User: Which surface of the PIN domain nuclease from Candidatus Roizmanbacteria does this minibinder cover?

Target: MINILLDTSAFIWTISNPDRLSKKAKEVYLDEDNACFLSVVSTWEMIVKFNFGKLPLPEQPEKIITSQVAQHSIQIISLEMNDILQLSKLHNIKSHKDPFDRMLACQSLARKMPILTPDPWIKAYEVKTIW

Starting binder: MASKKENRNLKLTNVLVRPTEDGESFKFIPTFEGDGKRRTYELDFDEFQDVNKEYVEKRLSDAEFVELIEEKLEKRRQ

Backbone model:
């Protein structure tokens, strides 16, 4: 049993383009013994980027999140003070400053949860990743 | 120069995080409470990361953390 934190893109691909998930990512995501989590950081990212026209989605992000949480038993996690204070240990990656990715990495480290992601920039924060 | 006596009973009770108005980053809003006093600060992402790193790595007291935050904000005004 693994507690898995979904990155924002991986969550969206489970809905819009499941063929973009690797074989390993699909197996891990669909395994009923695993628990999948979506961070409020990802929900903020989806809403903000959709509203600014930077992220095309087939529906309003609020509907997507509510629907997928209910249908796939995905649990939403909030930012807690311990997650936020993890910034003290986060490596500075000069060429990557995406604040949503940095906050997600903090949650992954603070909670010891691997992130389901192919993103090499997230791997560079020395978080545990699955793809 | 702020005195440690003025801050000695303050404790970090909360850090509120919210997106910036342009949605490109986060603001961090730590709250310190003690002796019926409440102090709140607002820091940009990089500002918070800098002071938080020192707070945790050097095991600063909350009073020392307040002083560090105030020093950071004073330098921003200059």
């Amino acid at each position: 049993m693994i507690n898995i934190l979904l990155d924002t893109s991986a969550f969206i691909w489970t809905i819009s383009n499941p063929d973009r998930l690797s074989k390993k990512a699909k197996e891990v995501y669909l395994d009923e013994d695993n628990a999948c989590f979506l961070s409020v950081v990802s929900t903020w990212e989806m809403i903000v980027k959709f509203n600014f026209g930077k992220l095309p989605l087939p529906e309003q992000p609020e509907k997507i999140i509510t629907s997928q949480v209910a249908q796939h038993s995905i649990q939403i996690i909030s930012l807690e003070m311990n997650d936020i204070l993890q910034l003290s240990k986060l490596h500075n990656i000069k060429s990557h400053k995406d604040p949503f990715d940095r906050m997600l990495a903090c949650q992954s480290l603070a909670r010891k949860m691997p992130i389901l992601t192919p993103d090499p920039w997230i791997k560079a924060y020395e978080v545990k990743t699955i793809w | 120069m702020a005195s440690k006596k003025e801050n000695r009973n303050l404790k970090l009770t909360n850090v509120l995080v919210r997106p910036t108005e342009d949605g490109e980053s986060f603001k961090f809003i730590p709250t310190f409470e003690g002796d019926g006093k409440r102090r709140t600060y607002e820091l940009d992402f990089d500002e918070f990361q800098d002071v938080n790193k020192e707070y945790v790595e050097k095991r600063l007291s909350d009073a020392e953390f307040v002083e560090l935050i105030e020093e950071k904000l004073e330098k921003r005004r200059q």

Advisor: It covers a largely helical, hydrophobic patch that includes the target's Trp44, Met81, Ile84, Leu85, Leu87, Pro99, Phe100 and Met103, along with the charged Lys54 and Arg102. The binder meets it with two strands, a loop and its second helix. All structures and outcomes here are computed, and none has been confirmed by experiment.

User: With the starting binder as the baseline, what do F45W and N52V do?

Advisor: This variant outperforms the baseline in silico by a wide margin, and both edits are kept. On the binder's second helix, Trp45 rests against the target's Leu87, Pro99, Arg102 and Met103, as phenylalanine did, but with a larger ring. Binder Val52 gives up a hydrogen bond to the backbone of target Leu85, staying against that residue and adding Leu87 and Ser88. Fuller nonpolar packing may explain the gain, though neither edit can be credited alone.

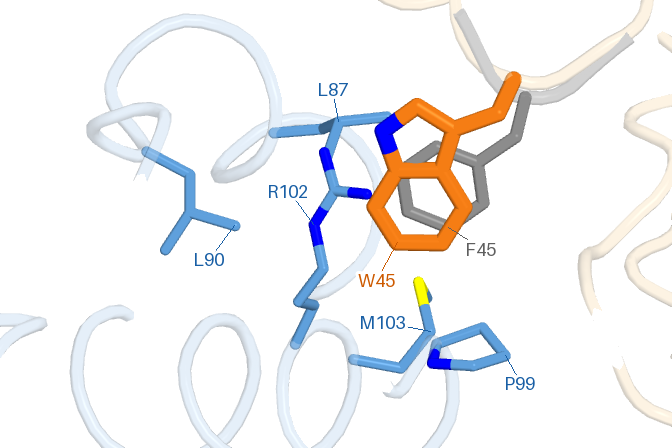
F45W is shown with the old side chain in gray, the new one in orange, and target Leu87, Pro99, Arg102 and Met103 in blue. Dashes in these pictures mark polar contacts in a single prediction; the text follows the consensus of the predictions, so the two can differ.

User: What about F26S with E57A?

Advisor: The pair is predicted to impair binding severely, so the baseline stays. Binder Phe26, on the second strand, sits among the target's Trp44, Pro99, Phe100 and Met103, whereas binder Glu57 only grazes target Ser88. The variant has no reliable placement, but losing the ring from that hydrophobic cluster is the likelier cause.

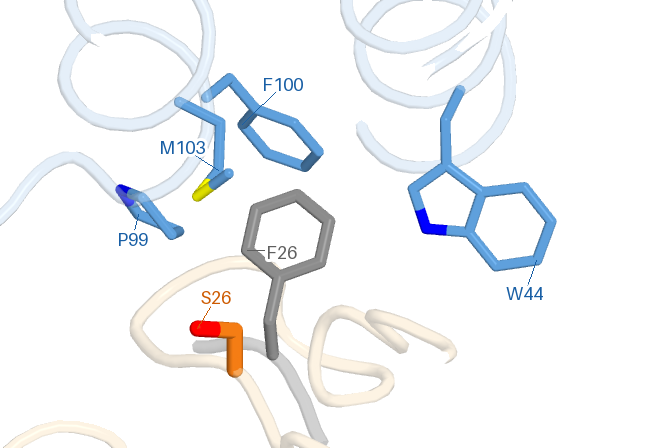
F26S is shown beside target Trp44, Pro99, Phe100 and Met103.

User: How does Q49N fare?

Advisor: It underperforms badly in silico and is dropped. From the second helix, binder Gln49 lies against target Leu87 and hydrogen-bonds to the backbone of Leu87 and Leu90. Asparagine offers the same amide on a side chain one carbon shorter. Its contacts are unknown because the modelled complex is uncertain, but reach appears to matter here.

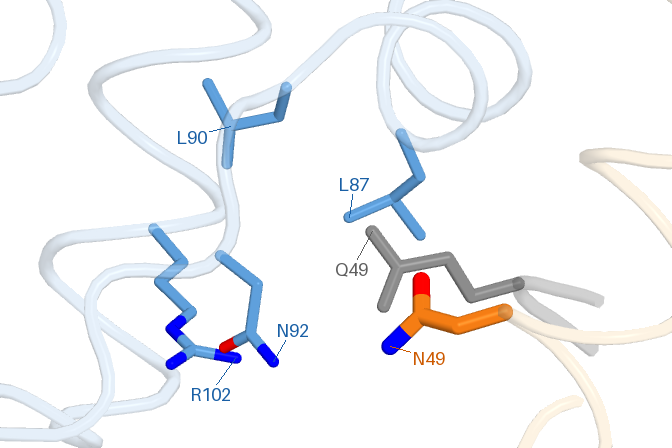
Q49N appears with target Leu87, Leu90, Asn92 and Arg102.

User: And V17A?

Advisor: V17A is predicted to improve binding and joins the baseline. On the binder's first strand, valine touches the target's Leu79 and Ile84, while alanine touches only Ile84. The contacts do not explain the gain, though a smaller side chain may let the strand settle more comfortably.

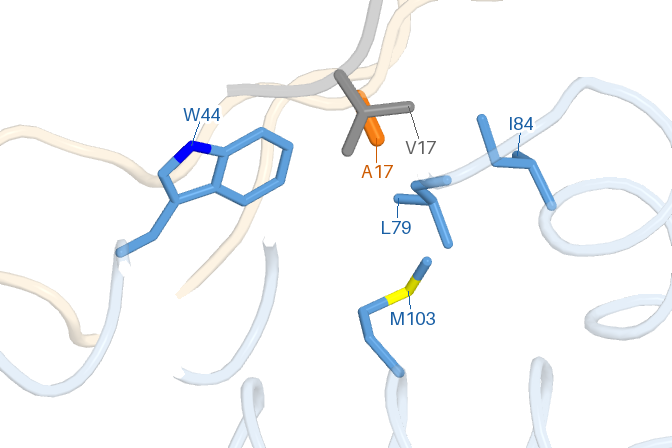
V17A is drawn near target Trp44, Leu79, Ile84 and Met103.

User: What happens with S25L, F26W, F48V and K53Q?

Advisor: Together they heavily underperform in silico, and none is kept. The binder's Ser25 and Lys53 only brush the target, but its Phe26 occupies the cluster around target Trp44, and its Phe48 covers target Ile84 and Leu87. Tryptophan could crowd the first site and valine underfill the second. Without a dependable structure, both remain guesses.

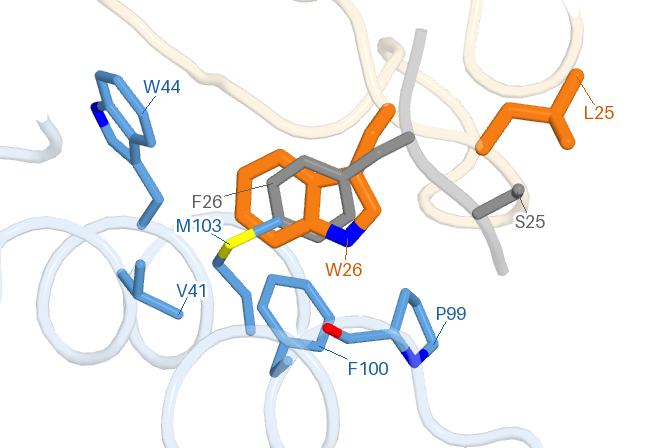
F26W and S25L are shown with target Val41, Trp44, Pro99, Phe100 and Met103.

User: What comes of P19K and E24A?

Advisor: A large impairment of binding is predicted, leaving the baseline unchanged. Binder Pro19, on the first strand, leans on target Trp44 and Phe100, and Glu24 in the binder's loop forms a salt bridge with target Lys54. The edits put a charge at an aromatic contact and remove the bridging acid. Either could explain why no convincing complex emerges.

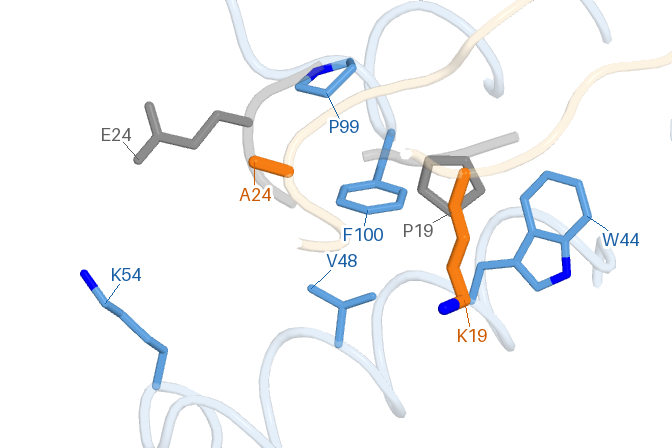
P19K and E24A appear beside target Trp44, Val48, Lys54, Pro99 and Phe100.

User: How about E21Q, E24F, S25P and V52Q?

Advisor: This variant also underperforms sharply in silico and is set aside. Binder positions 21 and 25 have only faint contacts to lose, although proline may reshape their loop. Phenylalanine at 24 cannot form a salt bridge with target Lys54, and glutamine at 52 replaces a compact contact with target Leu85, Leu87 and Ser88. The placement is unreliable, and the causes cannot be separated.

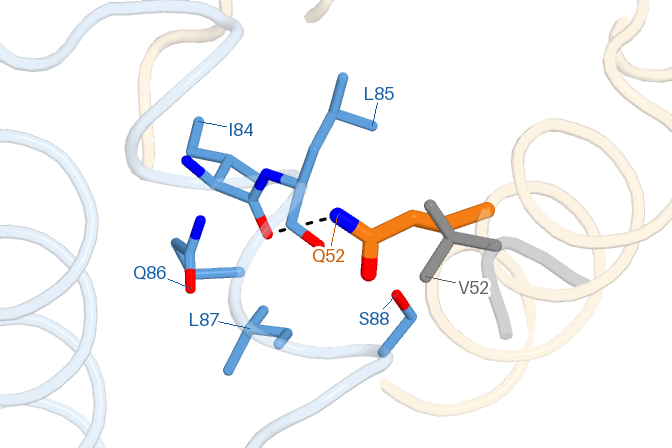
V52Q is drawn with target Ile84, Leu85, Leu87 and Ser88.

User: What do E21L and F28L do?

Advisor: Predicted binding is essentially unchanged, and the baseline stands. Binder position 21 skims target Val48 and Phe52 either way. On the second strand, binder Leu28 keeps target Leu87 but loses the phenylalanine's contacts with Ile84 and Met103. Binder Trp45 also loses target Pro99. Position 28 thus seems to tolerate a smaller hydrophobic residue, at least in this pairing.

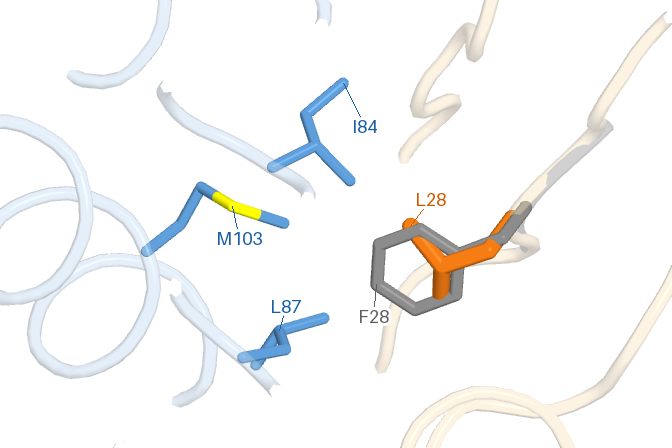
F28L is shown against target Ile84, Leu87 and Met103.

User: And L16H, A17I, F48D and V56M?

Advisor: These are predicted to impair binding greatly and are discarded. Binder Leu16 hardly meets the target. Isoleucine adds bulk at 17 beside target Ile84, and methionine lengthens position 56 beside target Ser88. Aspartate at 48 swaps a ring for a charge against target Ile84 and Leu87. That is a plausible culprit, but there is no trustworthy structure to check it against.

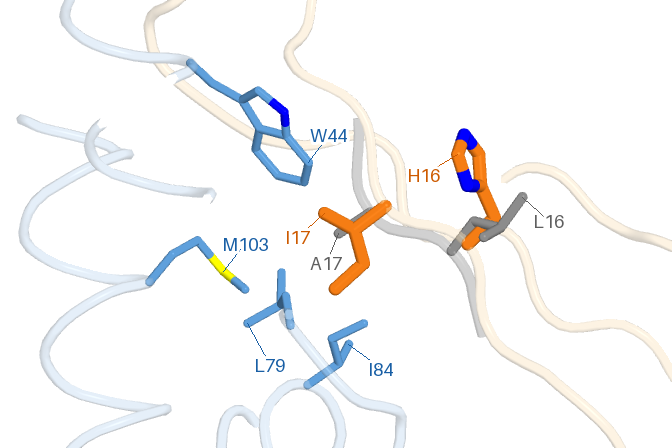
A17I and L16H, laid onto the baseline's pose, appear with target Trp44, Leu79, Ile84 and Met103.

User: What is the effect of L16K, Q49E, K53R and E57N?

Advisor: The variant outperforms the baseline in silico, and all four edits carry forward. Binder Glu49 stays against target Leu87, trading glutamine's backbone hydrogen bonds for a salt bridge with target Arg102. It has the length that asparagine lacks. A helical turn away, binder Arg53 lies against target Ser88, which lysine only grazed, and hydrogen-bonds to the backbone of Ser88 and Leu90. Binder position 16 still just brushes target Ile84, and 57 has no lasting contact. The new polar links probably account for the gain, though no edit is isolated.

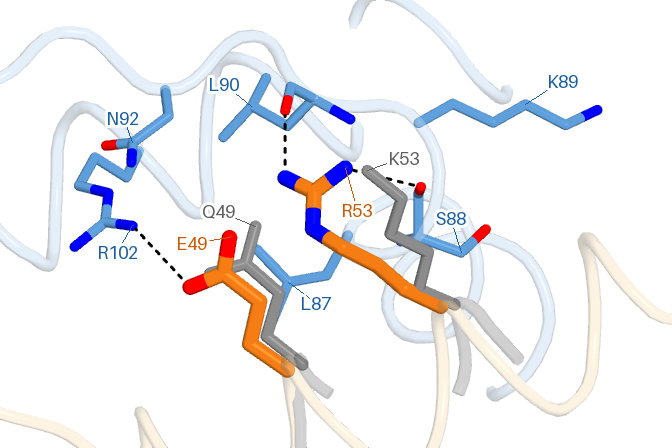
Q49E and K53R are shown with target Leu87, Ser88, Leu90 and Arg102.

User: What does F26R do?

Advisor: It is predicted to impair binding drastically, so binder Phe26 stays. Arginine brings a flexible, charged side chain to the target's Trp44, Pro99, Phe100 and Met103, and the binder no longer finds a well-defined position. This single edit shows that the site is sensitive. Along with the serine and tryptophan variants, it suggests a need for both nonpolar character and the right size.

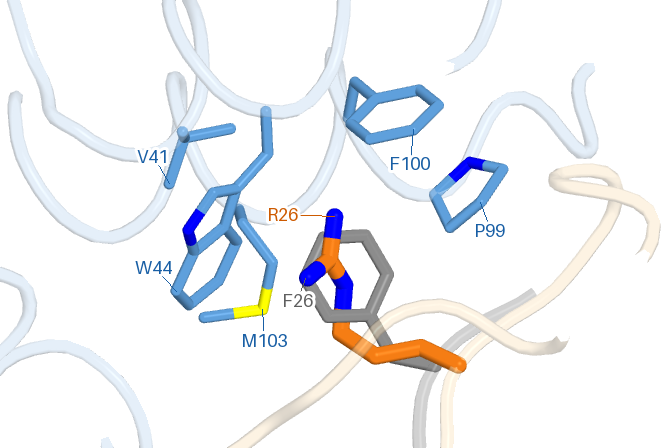
F26R is drawn among target Val41, Trp44, Pro99, Phe100 and Met103.

User: How does V15M compare?

Advisor: It performs on a par with the baseline in silico and is not adopted. Methionine on the binder's first strand touches target Met81 and Ile84, just as valine does. Elsewhere, binder Tyr55 gains target Leu85, while binder Glu49 loses its packing against target Leu87. Either hydrophobic side chain seems adequate.

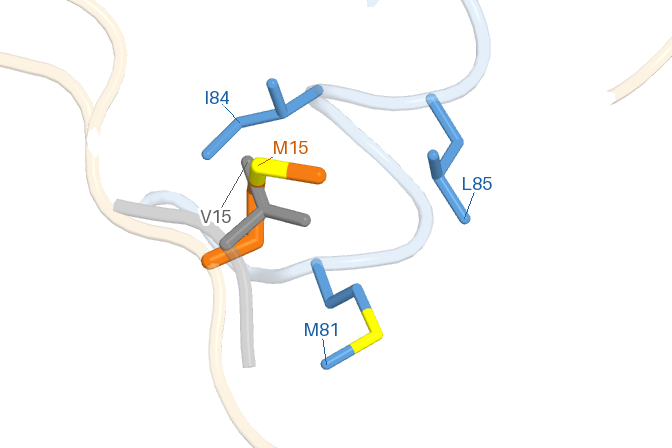
V15M appears beside target Met81, Ile84 and Leu85.

User: What about L12P and P19V?

Advisor: The pair underperforms by a wide margin in silico and is not retained. Binder Pro12 still touches target Met81, and binder Val19 adds target Val48 to Trp44 and Phe100. Other contacts shift: binder Ala17 moves from target Ile84 to Trp44, binder Phe26 loses target Met103, and binder Asp22 loses target Phe52. With gains as well as losses, the contacts do not readily explain the drop. Both edits change where proline constrains the first strand, so backbone geometry may be responsible.

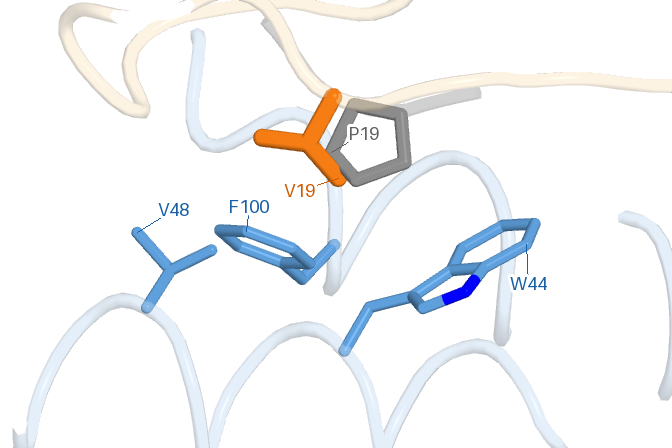
P19V is shown with target Trp44, Val48 and Phe100.

User: And F48Y?

Advisor: Binding is predicted to stay about level, so the baseline keeps phenylalanine. On the binder's second helix, tyrosine preserves the ring's contacts with target Ile84 and Leu87 and adds a hydrogen bond to the Ile84 backbone. Binder Glu49 meanwhile stops resting on target Leu87. The shared ring appears to matter more than the hydroxyl.

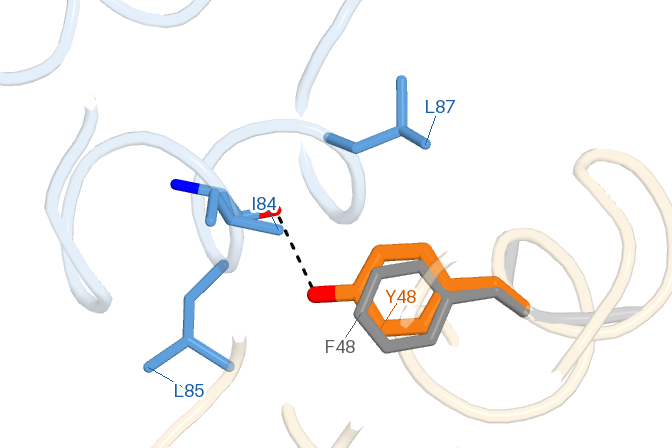
F48Y is drawn against target Ile84, Leu85 and Leu87.

User: What results from K16P, E21R, F26R and V52K?

Advisor: A steep loss of binding is predicted, and the baseline holds. F26R is damaging by itself and may suffice to explain why this complex is poorly defined. That obscures the effects of proline in the binder's first strand, arginine in its loop, and lysine replacing valine against target Leu85 and Ser88.

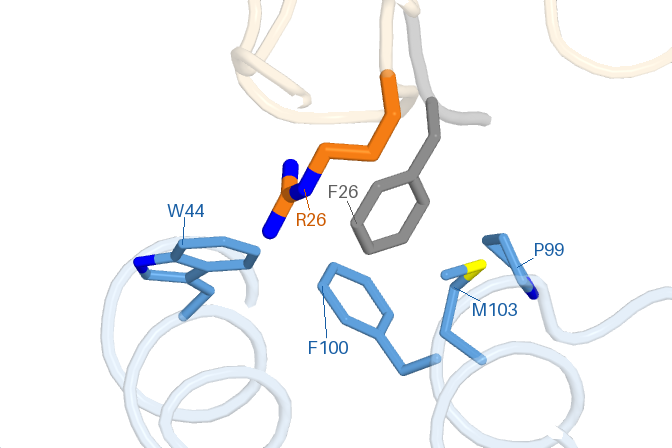
F26R, laid onto the baseline's pose, appears with target Trp44, Pro99, Phe100 and Met103.

User: How do A17V, W45M, R53E and V56E fare?

Advisor: The variant underperforms in silico and is not kept. Binder Val17 reaches target Trp44 and Leu79 as well as Ile84, but reverses an edit that helped alone. Binder Met45 keeps target Pro99, Arg102 and Met103 while losing Leu87. Binder Glu53 lacks arginine's hydrogen bonds to the backbone of target Ser88 and Leu90, and binder Glu56 touches Ser88 as valine does. The changes at 17, 45 and 53 could each contribute.

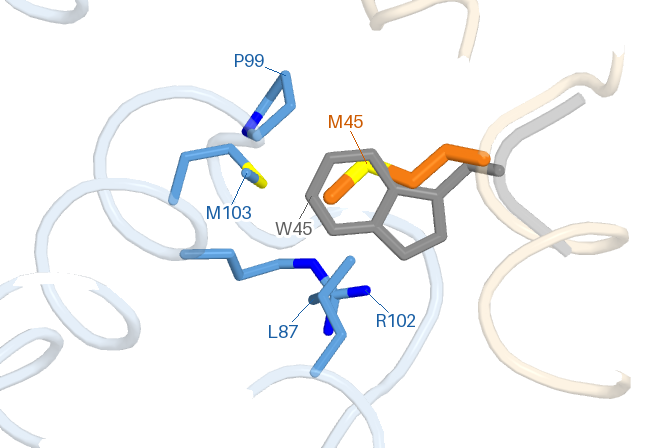
W45M is shown beside target Leu87, Pro99, Arg102 and Met103.

User: Which design is best overall, and what does this target want?

Advisor: The best carries L16K, V17A, F45W, Q49E, N52V, K53R and E57N. It far outperforms the starting binder in silico, with a confidently modelled interface.

Final binder: MASKKENRNLKLTNVKARPTEDGESFKFIPTFEGDGKRRTYELDWDEFEDVVREYVNKRLSDAEFVELIEEKLEKRRQ

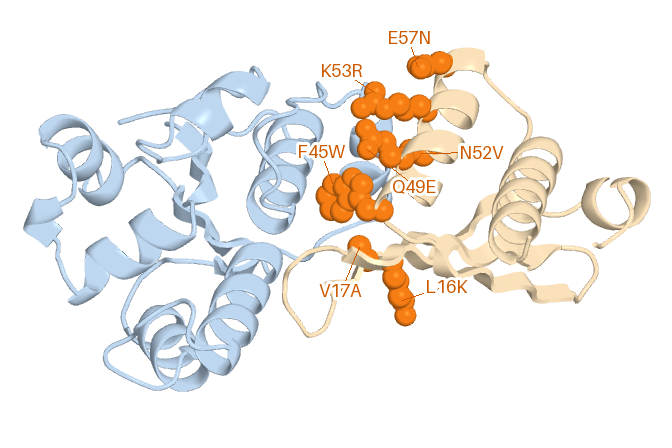
The whole final complex is shown with the target in pale blue, the binder in pale orange, and side chains that differ from the start as orange spheres.

The predictions favor a hydrophobic core with well-fitted rings. Binder Phe26 sits against target Trp44, Pro99, Phe100 and Met103, binder Trp45 spans target Leu87 to Arg102, and phenylalanine or tyrosine at binder position 48 covers target Ile84 and Leu87. Small nonpolar residues suit binder positions 17 and 52, with alanine preferred to valine at 17. Positions 15 and 28 appear more forgiving among hydrophobic side chains.

Around that core, the predictions favor long polar side chains: binder Glu49 for target Arg102, binder Arg53 for the backbone of target Ser88 and Leu90, and probably binder Glu24 for target Lys54. They argue most directly against arginine at binder position 26 and shortening position 49 to asparagine. Evidence from combined edits also cautions against other replacements at 26, losing the ring at 48, and adding or removing prolines in the first strand.